# Substitutions in an antibody Fv against a SAM domain-containing protein

The target is a SAM domain-containing protein from Heterotremata.

Target sequence: MKLLPSQSPADNKPETQPVTDTCQTPRPRGKLARPKPCYQWTTADVQKWFKRHFSDYFQLYAHLFTSNDITGKALVRISEGTLLRMGIKNPEHLEAIWREILKLRLKADIQEMKEIEMSAVI

Starting Fv, with heavy (HC) and light (LC) chains each numbered sequentially: VH: QVQLVESGGGVVQPGRSLRLSCAASGFTLSGGPSHWVRQAPGKGLEWVALISGGGANTYYSDSVKGRFTISRDNSKNTLYLQLKSLRPDDTAVYYCVGFSLSGEGLDEEHWGQGTLVTVSS VL: DIQMTQSPSSLSASIGDRVTITCRASRHRVSVFNWYQHKPGRAPKLLIYEASNLQAGVPSRFSGSGSGTDFTFTISSLQPEDFATYYCQQESTSGTAFGGGTKVDIK

The predicted pose of the binder on its target:
Amino acid sequence: MKLLPSQSPADNKPETQPVTDTCQTPRPRGKLARPKPCYQWTTADVQKWFKRHFSDYFQLYAHLFTSNDITGKALVRISEGTLLRMGIKNPEHLEAIWREILKLRLKADIQEMKEIEMSAVI
Amino acid sequence: QVQLVESGGGVVQPGRSLRLSCAASGFTLSGGPSHWVRQAPGKGLEWVALISGGGANTYYSDSVKGRFTISRDNSKNTLYLQLKSLRPDDTAVYYCVGFSLSGEGLDEEHWGQGTLVTVSS
Amino acid sequence: DIQMTQSPSSLSASIGDRVTITCRASRHRVSVFNWYQHKPGRAPKLLIYEASNLQAGVPSRFSGSGSGTDFTFTISSLQPEDFATYYCQQESTSGTAFGGGTKVDIK
Repeated sequence: MKLLPSQSPADNKPETQPVTDTCQTPRPRGKLARPKPCYQWTTADVQKWFKRHFSDYFQLYAHLFTSNDITGKALVRISEGTLLRMGIKNPEHLEAIWREILKLRLKADIQEMKEIEMSAVI
Repeated sequence: QVQLVESGGGVVQPGRSLRLSCAASGFTLSGGPSHWVRQAPGKGLEWVALISGGGANTYYSDSVKGRFTISRDNSKNTLYLQLKSLRPDDTAVYYCVGFSLSGEGLDEEHWGQGTLVTVSS
Repeated sequence: DIQMTQSPSSLSASIGDRVTITCRASRHRVSVFNWYQHKPGRAPKLLIYEASNLQAGVPSRFSGSGSGTDFTFTISSLQPEDFATYYCQQESTSGTAFGGGTKVDIK
């Protein structure tokens, strides 16, 4: 059952960490770990993603996400208009944040399609 | 339960000052911008001022710039509007407006019921 | 600068009528366009956000459309509780403004 057209619930919920520049995160090498899809990210995972991509203005906007308890599931649904309404008024910052959210949304859609294909294998 | 409650309105003489307060419950004001919107008798809605979620940026309509100051105390979850050099045309119901996101990422906008400011001699 | 023209300023309609209200606004790189209902003695109520999205709990007879500079708000079949004043609003990186309002009265 999907809450959004691009998302589906997984039958199992593995504990994973996010991957740099993707919806999924890599774990440090030492043990094999699966990256966590962005729609499974906690509020802490969202903060790490935000700091990694926007370190220059992390302090300026990061609290907007924690104050609203934004998880990865919510993050991938946030529209450009919502970012504006949240108070991100600098056009360059707004565009940069929106572009990274679009990348996450695309990767979440691709990951969801791969999971559907794998669940259909005999 | 989400609620915004304005207070501090009343009757004041022209040239005087007044401070409006807006106490929020059920959500955190600093999670997004906060606004003041007013409606003068027989007139439409007029946006007055905005403060960013972090408090670093404030914006004012031309009609109040230099006379009004928006501020927020996040520890009290309370928005303020300091009205100085009041004029009769500042007479209005003043609404406080807050913003939050649902757990589903949907915009949620919250309005108080308003507080009346009357500026007359 | 945000410049907004809302039309008409008032209208009279009967229960069951289709009501259409328009706003013309300034073009901005990034902006959102909202529609509000306001009844005397109550706070304004958001009906439509981001031009066409229906706010939760708002009846489906309300709708919005448009992009860029031209926006339309429609009540498909006017009900007794819909007599109110309606406002468009634009929020942009350069500011926020409301339209002048449209008072919808019973005919």

All structures and binding effects are model predictions, and experiments might show otherwise.

## HC p.Pro33Ala

Alanine replaces HC Pro33, a CDR-H1 residue resting against target Arg85, Met86 and Gly87. The mutant ranks far better than the starting design and becomes the baseline. The alanine forms backbone-to-backbone hydrogen bonds with target Arg85 and Met86, probably because removing the proline ring frees an amide hydrogen and relaxes the loop.

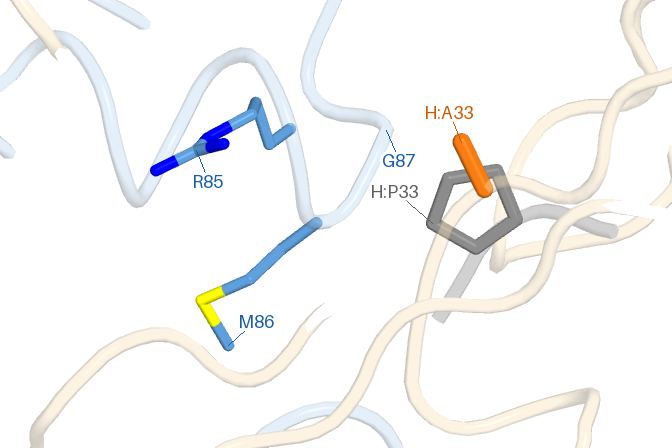
HC p.Pro33Ala, with the old side chain gray, the new one orange, and target Arg85, Met86 and Gly87 blue. Here and below, any dashes link polar atoms that lie close in one sampled model; the description keeps to bonds found in a majority of the models.

## HC p.Gly54Ala/p.Asp107Pro

HC Gly54 in CDR-H2, which grazes target Leu60, His63 and Leu64, becomes alanine. HC Asp107 in CDR-H3, hydrogen-bonded to target Thr82 and salt-bridged to Arg85, becomes proline. The mutant scores above the baseline and replaces it. The alanine backbone hydrogen-bonds to target His63, while the proline makes only light contact. Stiffer loops may outweigh the lost salt bridge, but neither substitution can be credited alone.

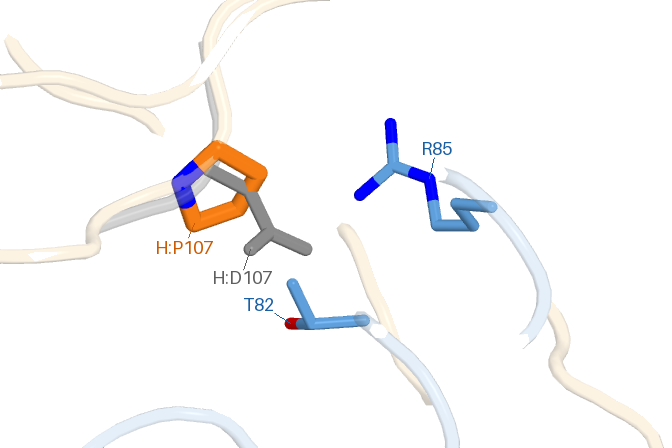
HC p.Asp107Pro beside target Thr82 and Arg85.

## HC p.Ala54Ser/p.Phe99Leu

Serine replaces HC Ala54, whose backbone bonds to target His63, and leucine replaces HC Phe99, which lies against target Arg85 and Met86 from CDR-H3. The pair is predicted to be tolerated, ranking about level, and the baseline stays. Serine trades the bond for contact with target Leu60. Leucine keeps both partners, suggesting that an aromatic ring is dispensable there.

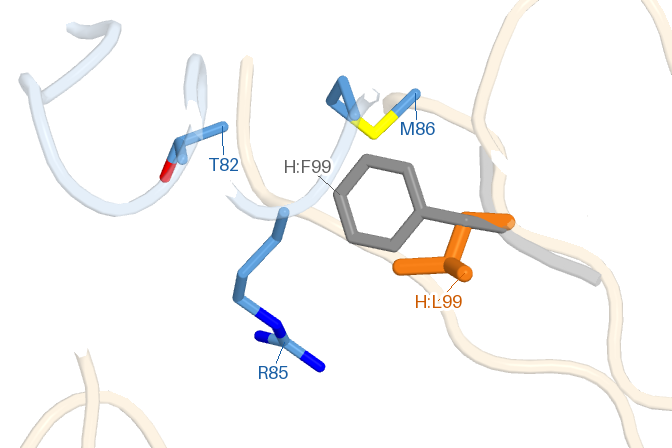
HC p.Phe99Leu with target Thr82, Arg85 and Met86.

## HC p.Gly53Phe/p.Gly55Arg

In CDR-H2, HC Gly53, backbone-bonded to target His63, becomes phenylalanine, and HC Gly55, which has no stable partner, becomes arginine. The mutant is a better predicted binder and is carried forward. The ring lies against target Tyr61, His63, Leu64, Met86 and Gly87, while the arginine finds no lasting contact. Covering this largely nonpolar patch plausibly explains the gain, although the substitutions are not tested separately.

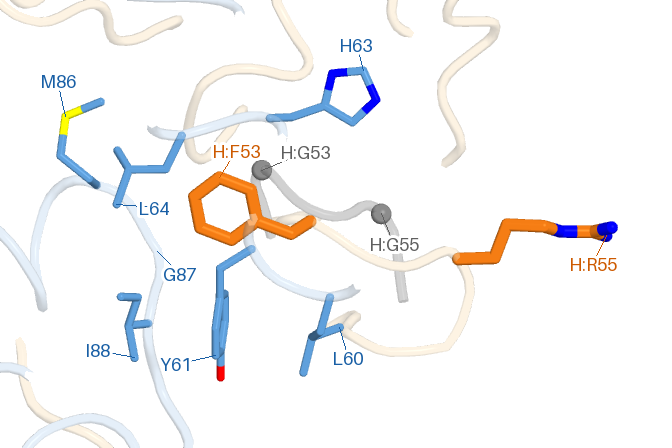
HC p.Gly53Phe/p.Gly55Arg with target Tyr61, His63, Leu64, Met86 and Gly87.

## HC p.Ser52Thr/LC p.Val30Ile

HC Ser52 in CDR-H2, hydrogen-bonded to the target Gly87 backbone, becomes threonine. LC Val30 in CDR-L1, touching target Glu80 and Leu94, becomes isoleucine. The mutant ranks about the same and is not adopted. Threonine touches target Gly87 and Lys89 without the bond, and isoleucine additionally reaches target Pro91 and Glu95, so gain and loss may cancel.

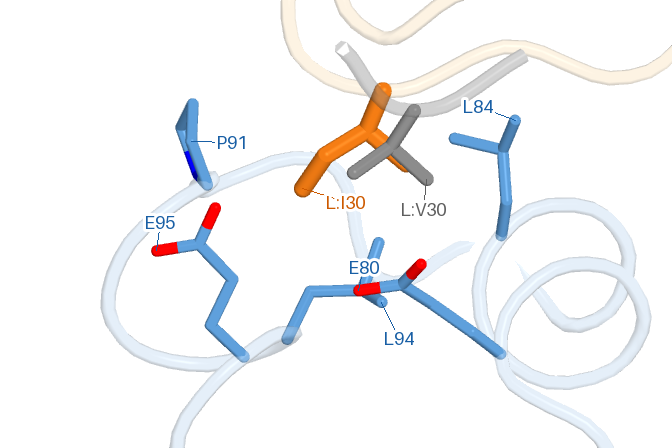
LC p.Val30Ile among target Glu80, Pro91, Leu94 and Glu95.

## HC p.Gly105Asp

Aspartate replaces HC Gly105, a CDR-H3 residue skimming target Ala74, Arg77, Ile78 and Thr82. The mutant scores below the baseline. Aspartate touches target Ala74 and forms a salt bridge with Arg77, but HC Leu101 loses target Ile70 and LC Val32 loses target Leu84. The disturbed nonpolar packing may cost more than the ion pair returns.

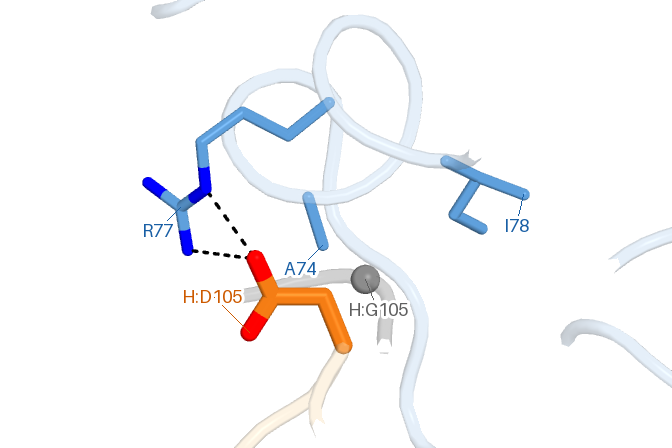
HC p.Gly105Asp near target Ala74, Arg77 and Ile78.

## HC p.Gly32Phe/p.Phe53Tyr

HC Gly32 in CDR-H1, in faint contact with target Met86, becomes phenylalanine, while HC Phe53, spanning the patch around target Leu64 and Met86, becomes tyrosine. The mutant is predicted to bind worse. The new phenylalanine reaches target Asn68, Thr82, Arg85 and Met86, but tyrosine keeps only His63 and Leu64. HC Ala33 and Ser52 lose their bonds to target Met86 and Gly87, suggesting that added bulk displaces both loops.

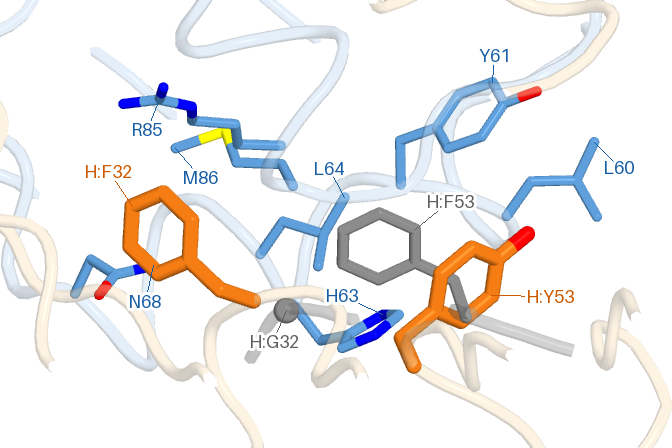
HC p.Gly32Phe/p.Phe53Tyr with target His63, Leu64, Asn68, Arg85 and Met86.

## HC p.Gly32Asn

HC Gly32, which just reaches target Met86, now changes alone to asparagine. The substitution is predicted to be damaging. Asparagine hydrogen-bonds to target Asn68, but HC Thr28 and Leu50 part from target Ser67 and Lys89, and HC Ser52 loses its bond. The loop may depend on the small size or backbone freedom of glycine.

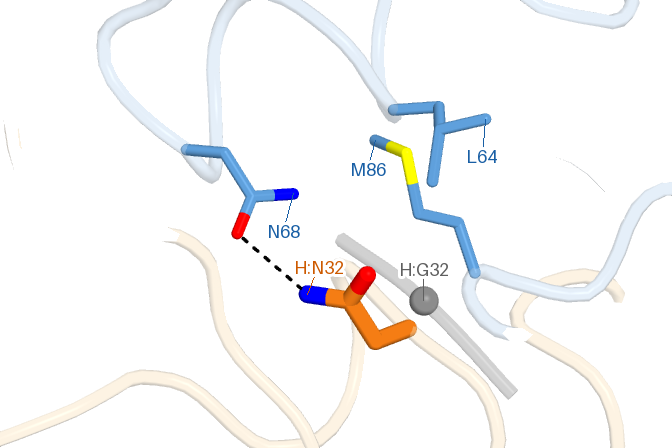
HC p.Gly32Asn beside target Leu64, Asn68 and Met86.

## HC p.Gly32Arg/p.Glu109Trp

Arginine replaces HC Gly32 near target Met86, and tryptophan replaces HC Glu109, a CDR-H3 salt-bridge partner of target Arg85. The mutant ranks far worse. The new arginine hydrogen-bonds to target Ser67 and Asn68, tryptophan merely leans on target Arg85, and HC Ala33 loses its backbone bond. Crowding in CDR-H1 probably compounds the loss of the ion pair.

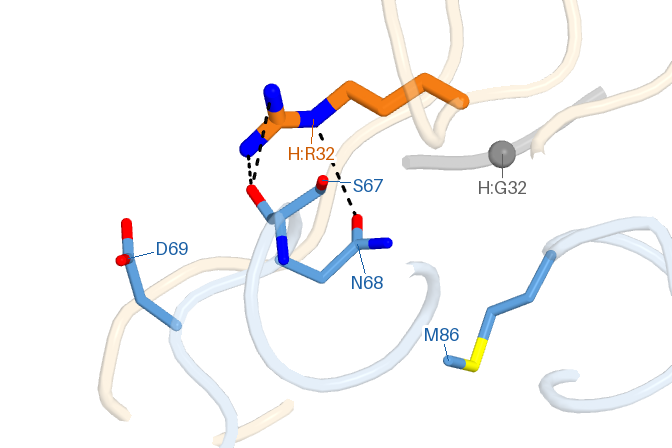
HC p.Gly32Arg with target Ser67, Asn68, Asp69 and Met86.

## HC p.Gly105Phe

HC Gly105, lying loosely over target Ala74, Arg77, Ile78 and Thr82, becomes phenylalanine. The result is a poorer predicted binder. The ring settles only on target Ala74, while HC Leu101 loses target Ile70 and Met86. As with aspartate, a side chain here appears to unseat that leucine.

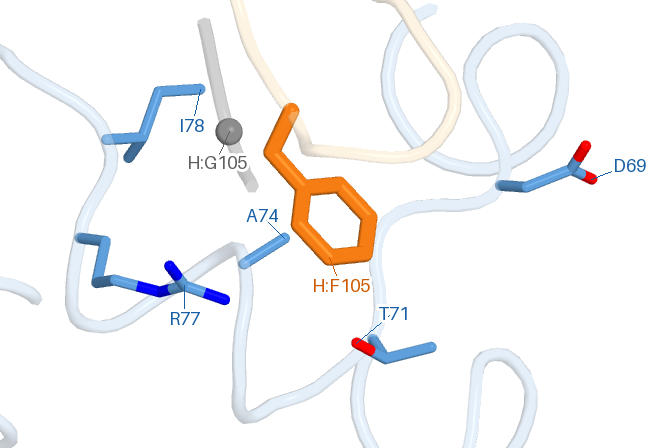
HC p.Gly105Phe near target Ala74, Arg77 and Ile78.

## HC p.Glu109Arg

Arginine reverses the charge of HC Glu109, which pairs with target Arg85. The mutant scores below the baseline. Two positive groups now sit close together, and a new salt bridge from LC Glu50 to target Arg85 apparently cannot compensate.

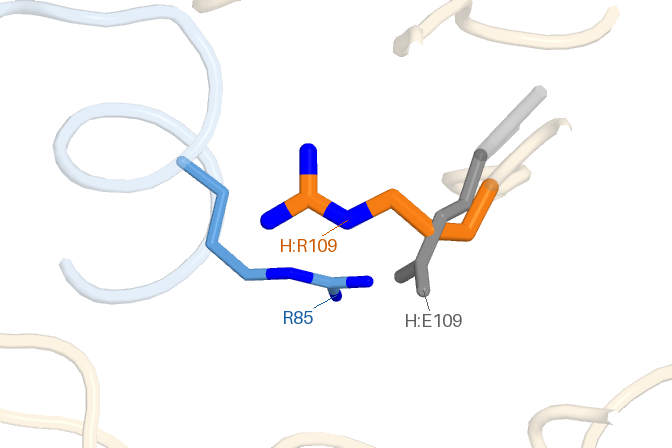
HC p.Glu109Arg beside target Arg85.

## HC p.Gly31Ser/p.Leu101Trp

HC Gly31 in CDR-H1 becomes serine and HC Leu101 in CDR-H3 becomes tryptophan. Both original backbones hydrogen-bond to target Asn68, and the leucine also contacts target Ile70, Ile78 and Met86. The mutant ranks worse. Serine keeps its bond, whereas tryptophan touches more residues but loses its own. The indole may be too large, though its effect is not isolated.

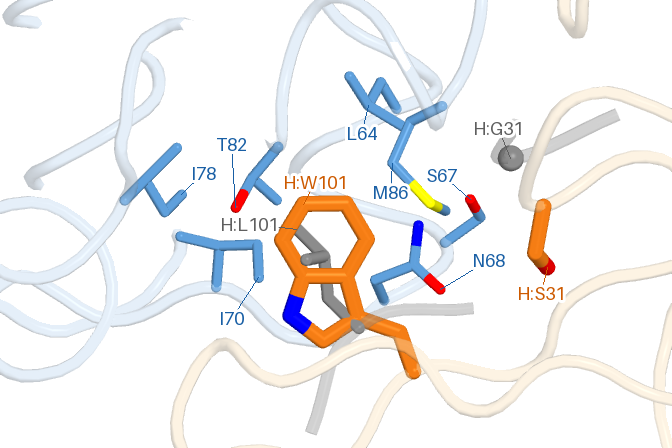
HC p.Gly31Ser/p.Leu101Trp with target Leu64, Asn68, Ile70, Ile78 and Met86.

## LC p.Val32Leu

Leucine replaces LC Val32, which sits in CDR-L1 against target Gly81, Leu84 and Arg85. The mutant is predicted to bind worse. Leucine touches the same residues, so the contacts do not explain the decline.

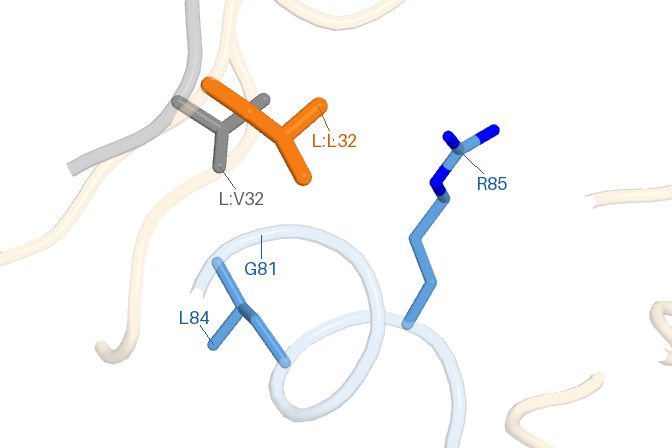
LC p.Val32Leu with target Gly81, Leu84 and Arg85.

## HC p.Asn57Leu/LC p.Thr93Trp

HC Asn57 in CDR-H2, brushing target Gly87, becomes leucine, and LC Thr93 in CDR-L3, against target Lys89 and Pro91, becomes tryptophan. The mutant scores far below the baseline. Leucine has no stable partner, and tryptophan retains only target Pro91. The bulky ring may fit poorly, but these modest contact changes hardly account for so large a drop.

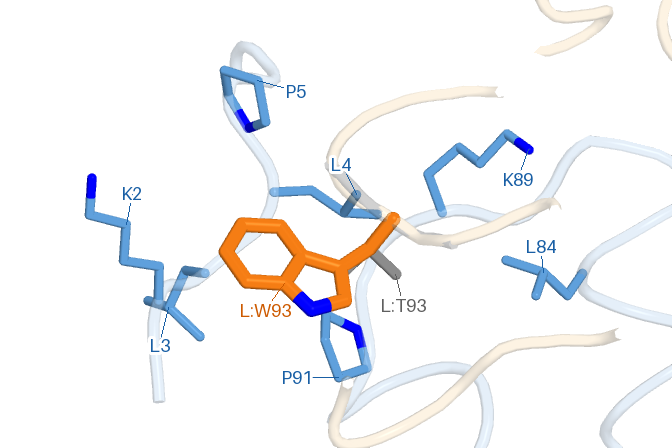
LC p.Thr93Trp near target Leu84, Lys89 and Pro91, with the old binder overlaid on the new pose.

## LC p.Asn34Arg

Arginine replaces LC Asn34, a CDR-L1 residue at the fringe of target Arg85. The substitution is predicted to be damaging. It puts a positive charge beside target Arg85, and the LC Glu91 salt bridge shifts from that residue to target Lys89. Repulsion is the likely cause.

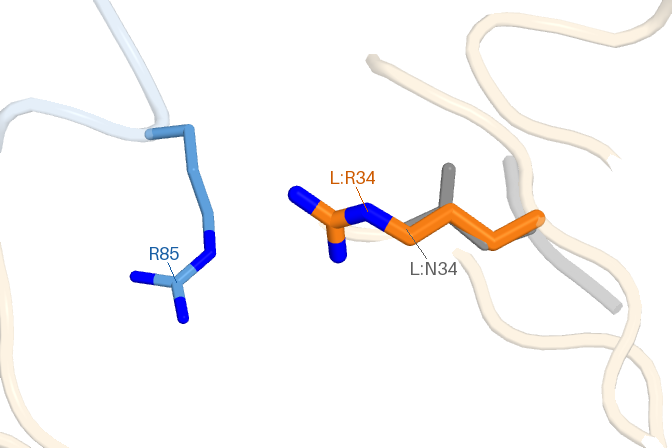
LC p.Asn34Arg beside target Arg85.

## HC p.Ser100Gln/p.Gly105Asp

In CDR-H3, HC Ser100, grazing target Asn68 and Met86, becomes glutamine, and HC Gly105, lightly touching the surface around target Arg77, becomes aspartate. The mutant is a poorer predicted binder. Glutamine scarcely engages the target, and aspartate again pairs with target Arg77 while LC Val32 loses target Leu84. The aspartate, unfavorable alone, may suffice to explain this.

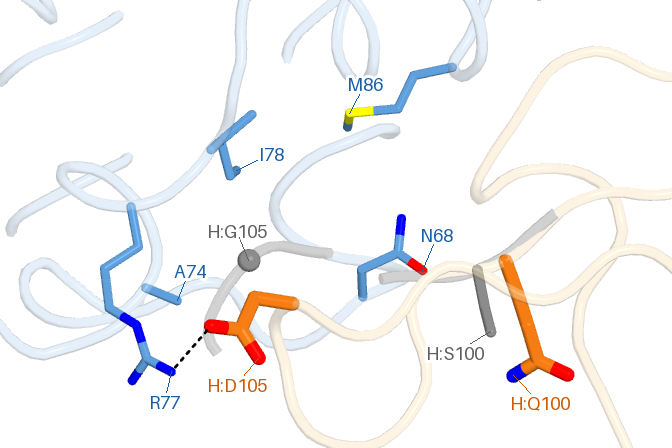
HC p.Ser100Gln/p.Gly105Asp with target Asn68, Ala74, Arg77, Ile78 and Met86.

## HC p.Ser100Val/p.Leu101Ser

Valine replaces HC Ser100, marginally in contact with target Asn68 and Met86, and serine replaces HC Leu101, nestled among target Asn68, Ile70, Ile78 and Met86. The mutant is predicted to bind far worse. Both new residues make only glancing contact, and the position 101 backbone bond to target Asn68 disappears. Losing a hydrophobic anchor is the likeliest cause, although valine may contribute.

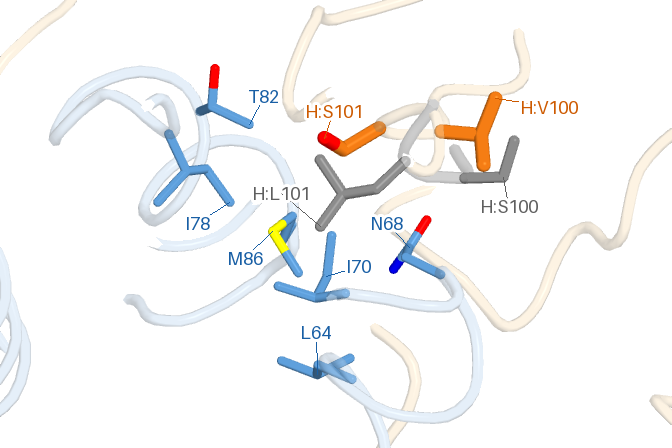
HC p.Ser100Val/p.Leu101Ser with target Asn68, Ile70, Ile78 and Met86.

## HC p.Pro33Ala/p.Gly53Phe/p.Gly54Ala/p.Gly55Arg/p.Asp107Pro

The best design carries these five HC substitutions and an unchanged LC. It ranks far better than the starting Fv, and its interface is modelled with confidence.

Final sequence: VH: QVQLVESGGGVVQPGRSLRLSCAASGFTLSGGASHWVRQAPGKGLEWVALISFARANTYYSDSVKGRFTISRDNSKNTLYLQLKSLRPDDTAVYYCVGFSLSGEGLPEEHWGQGTLVTVSS VL: DIQMTQSPSSLSASIGDRVTITCRASRHRVSVFNWYQHKPGRAPKLLIYEASNLQAGVPSRFSGSGSGTDFTFTISSLQPEDFATYYCQQESTSGTAFGGGTKVDIK

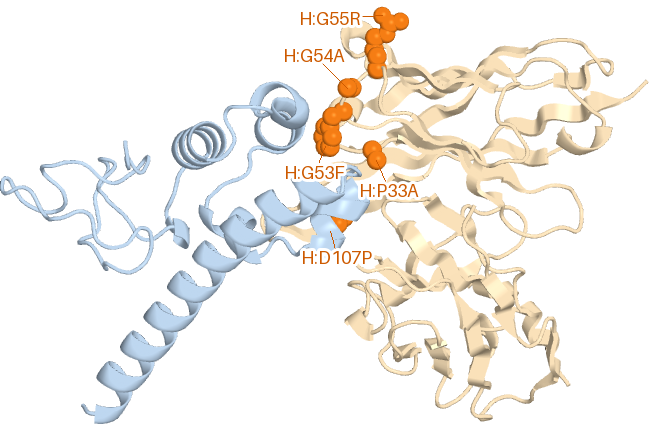
The final complex, with the target pale blue, the binder pale orange and the substituted side chains as orange spheres.

The predictions favor a binder that covers the nonpolar surface around target Met86 with well-fitted hydrophobic side chains. HC Phe53 extends toward target Tyr61 and Leu64, HC Leu101 toward target Ile70 and Ile78, and HC position 99 appears to accept phenylalanine or leucine. HC Pro107 joins this packing in the final model, and valine is preferred to leucine at LC position 32. Around target Arg85, the favored arrangement keeps the acidic HC Glu109 and LC Glu91 and avoids added positive charge.

The predictions also favor small residues where the loops approach closely: alanine at HC position 33, whose backbone bonds to target Met86, and glycine at HC positions 32 and 105. The best design keeps backbone bonds from HC Gly31 and Leu101 to target Asn68, and LC Thr93 against target Lys89 and Pro91. Paired mutants caution against greatly resizing HC Leu101 or enlarging LC Thr93, and a new contact is generally disfavored when it disturbs established ones.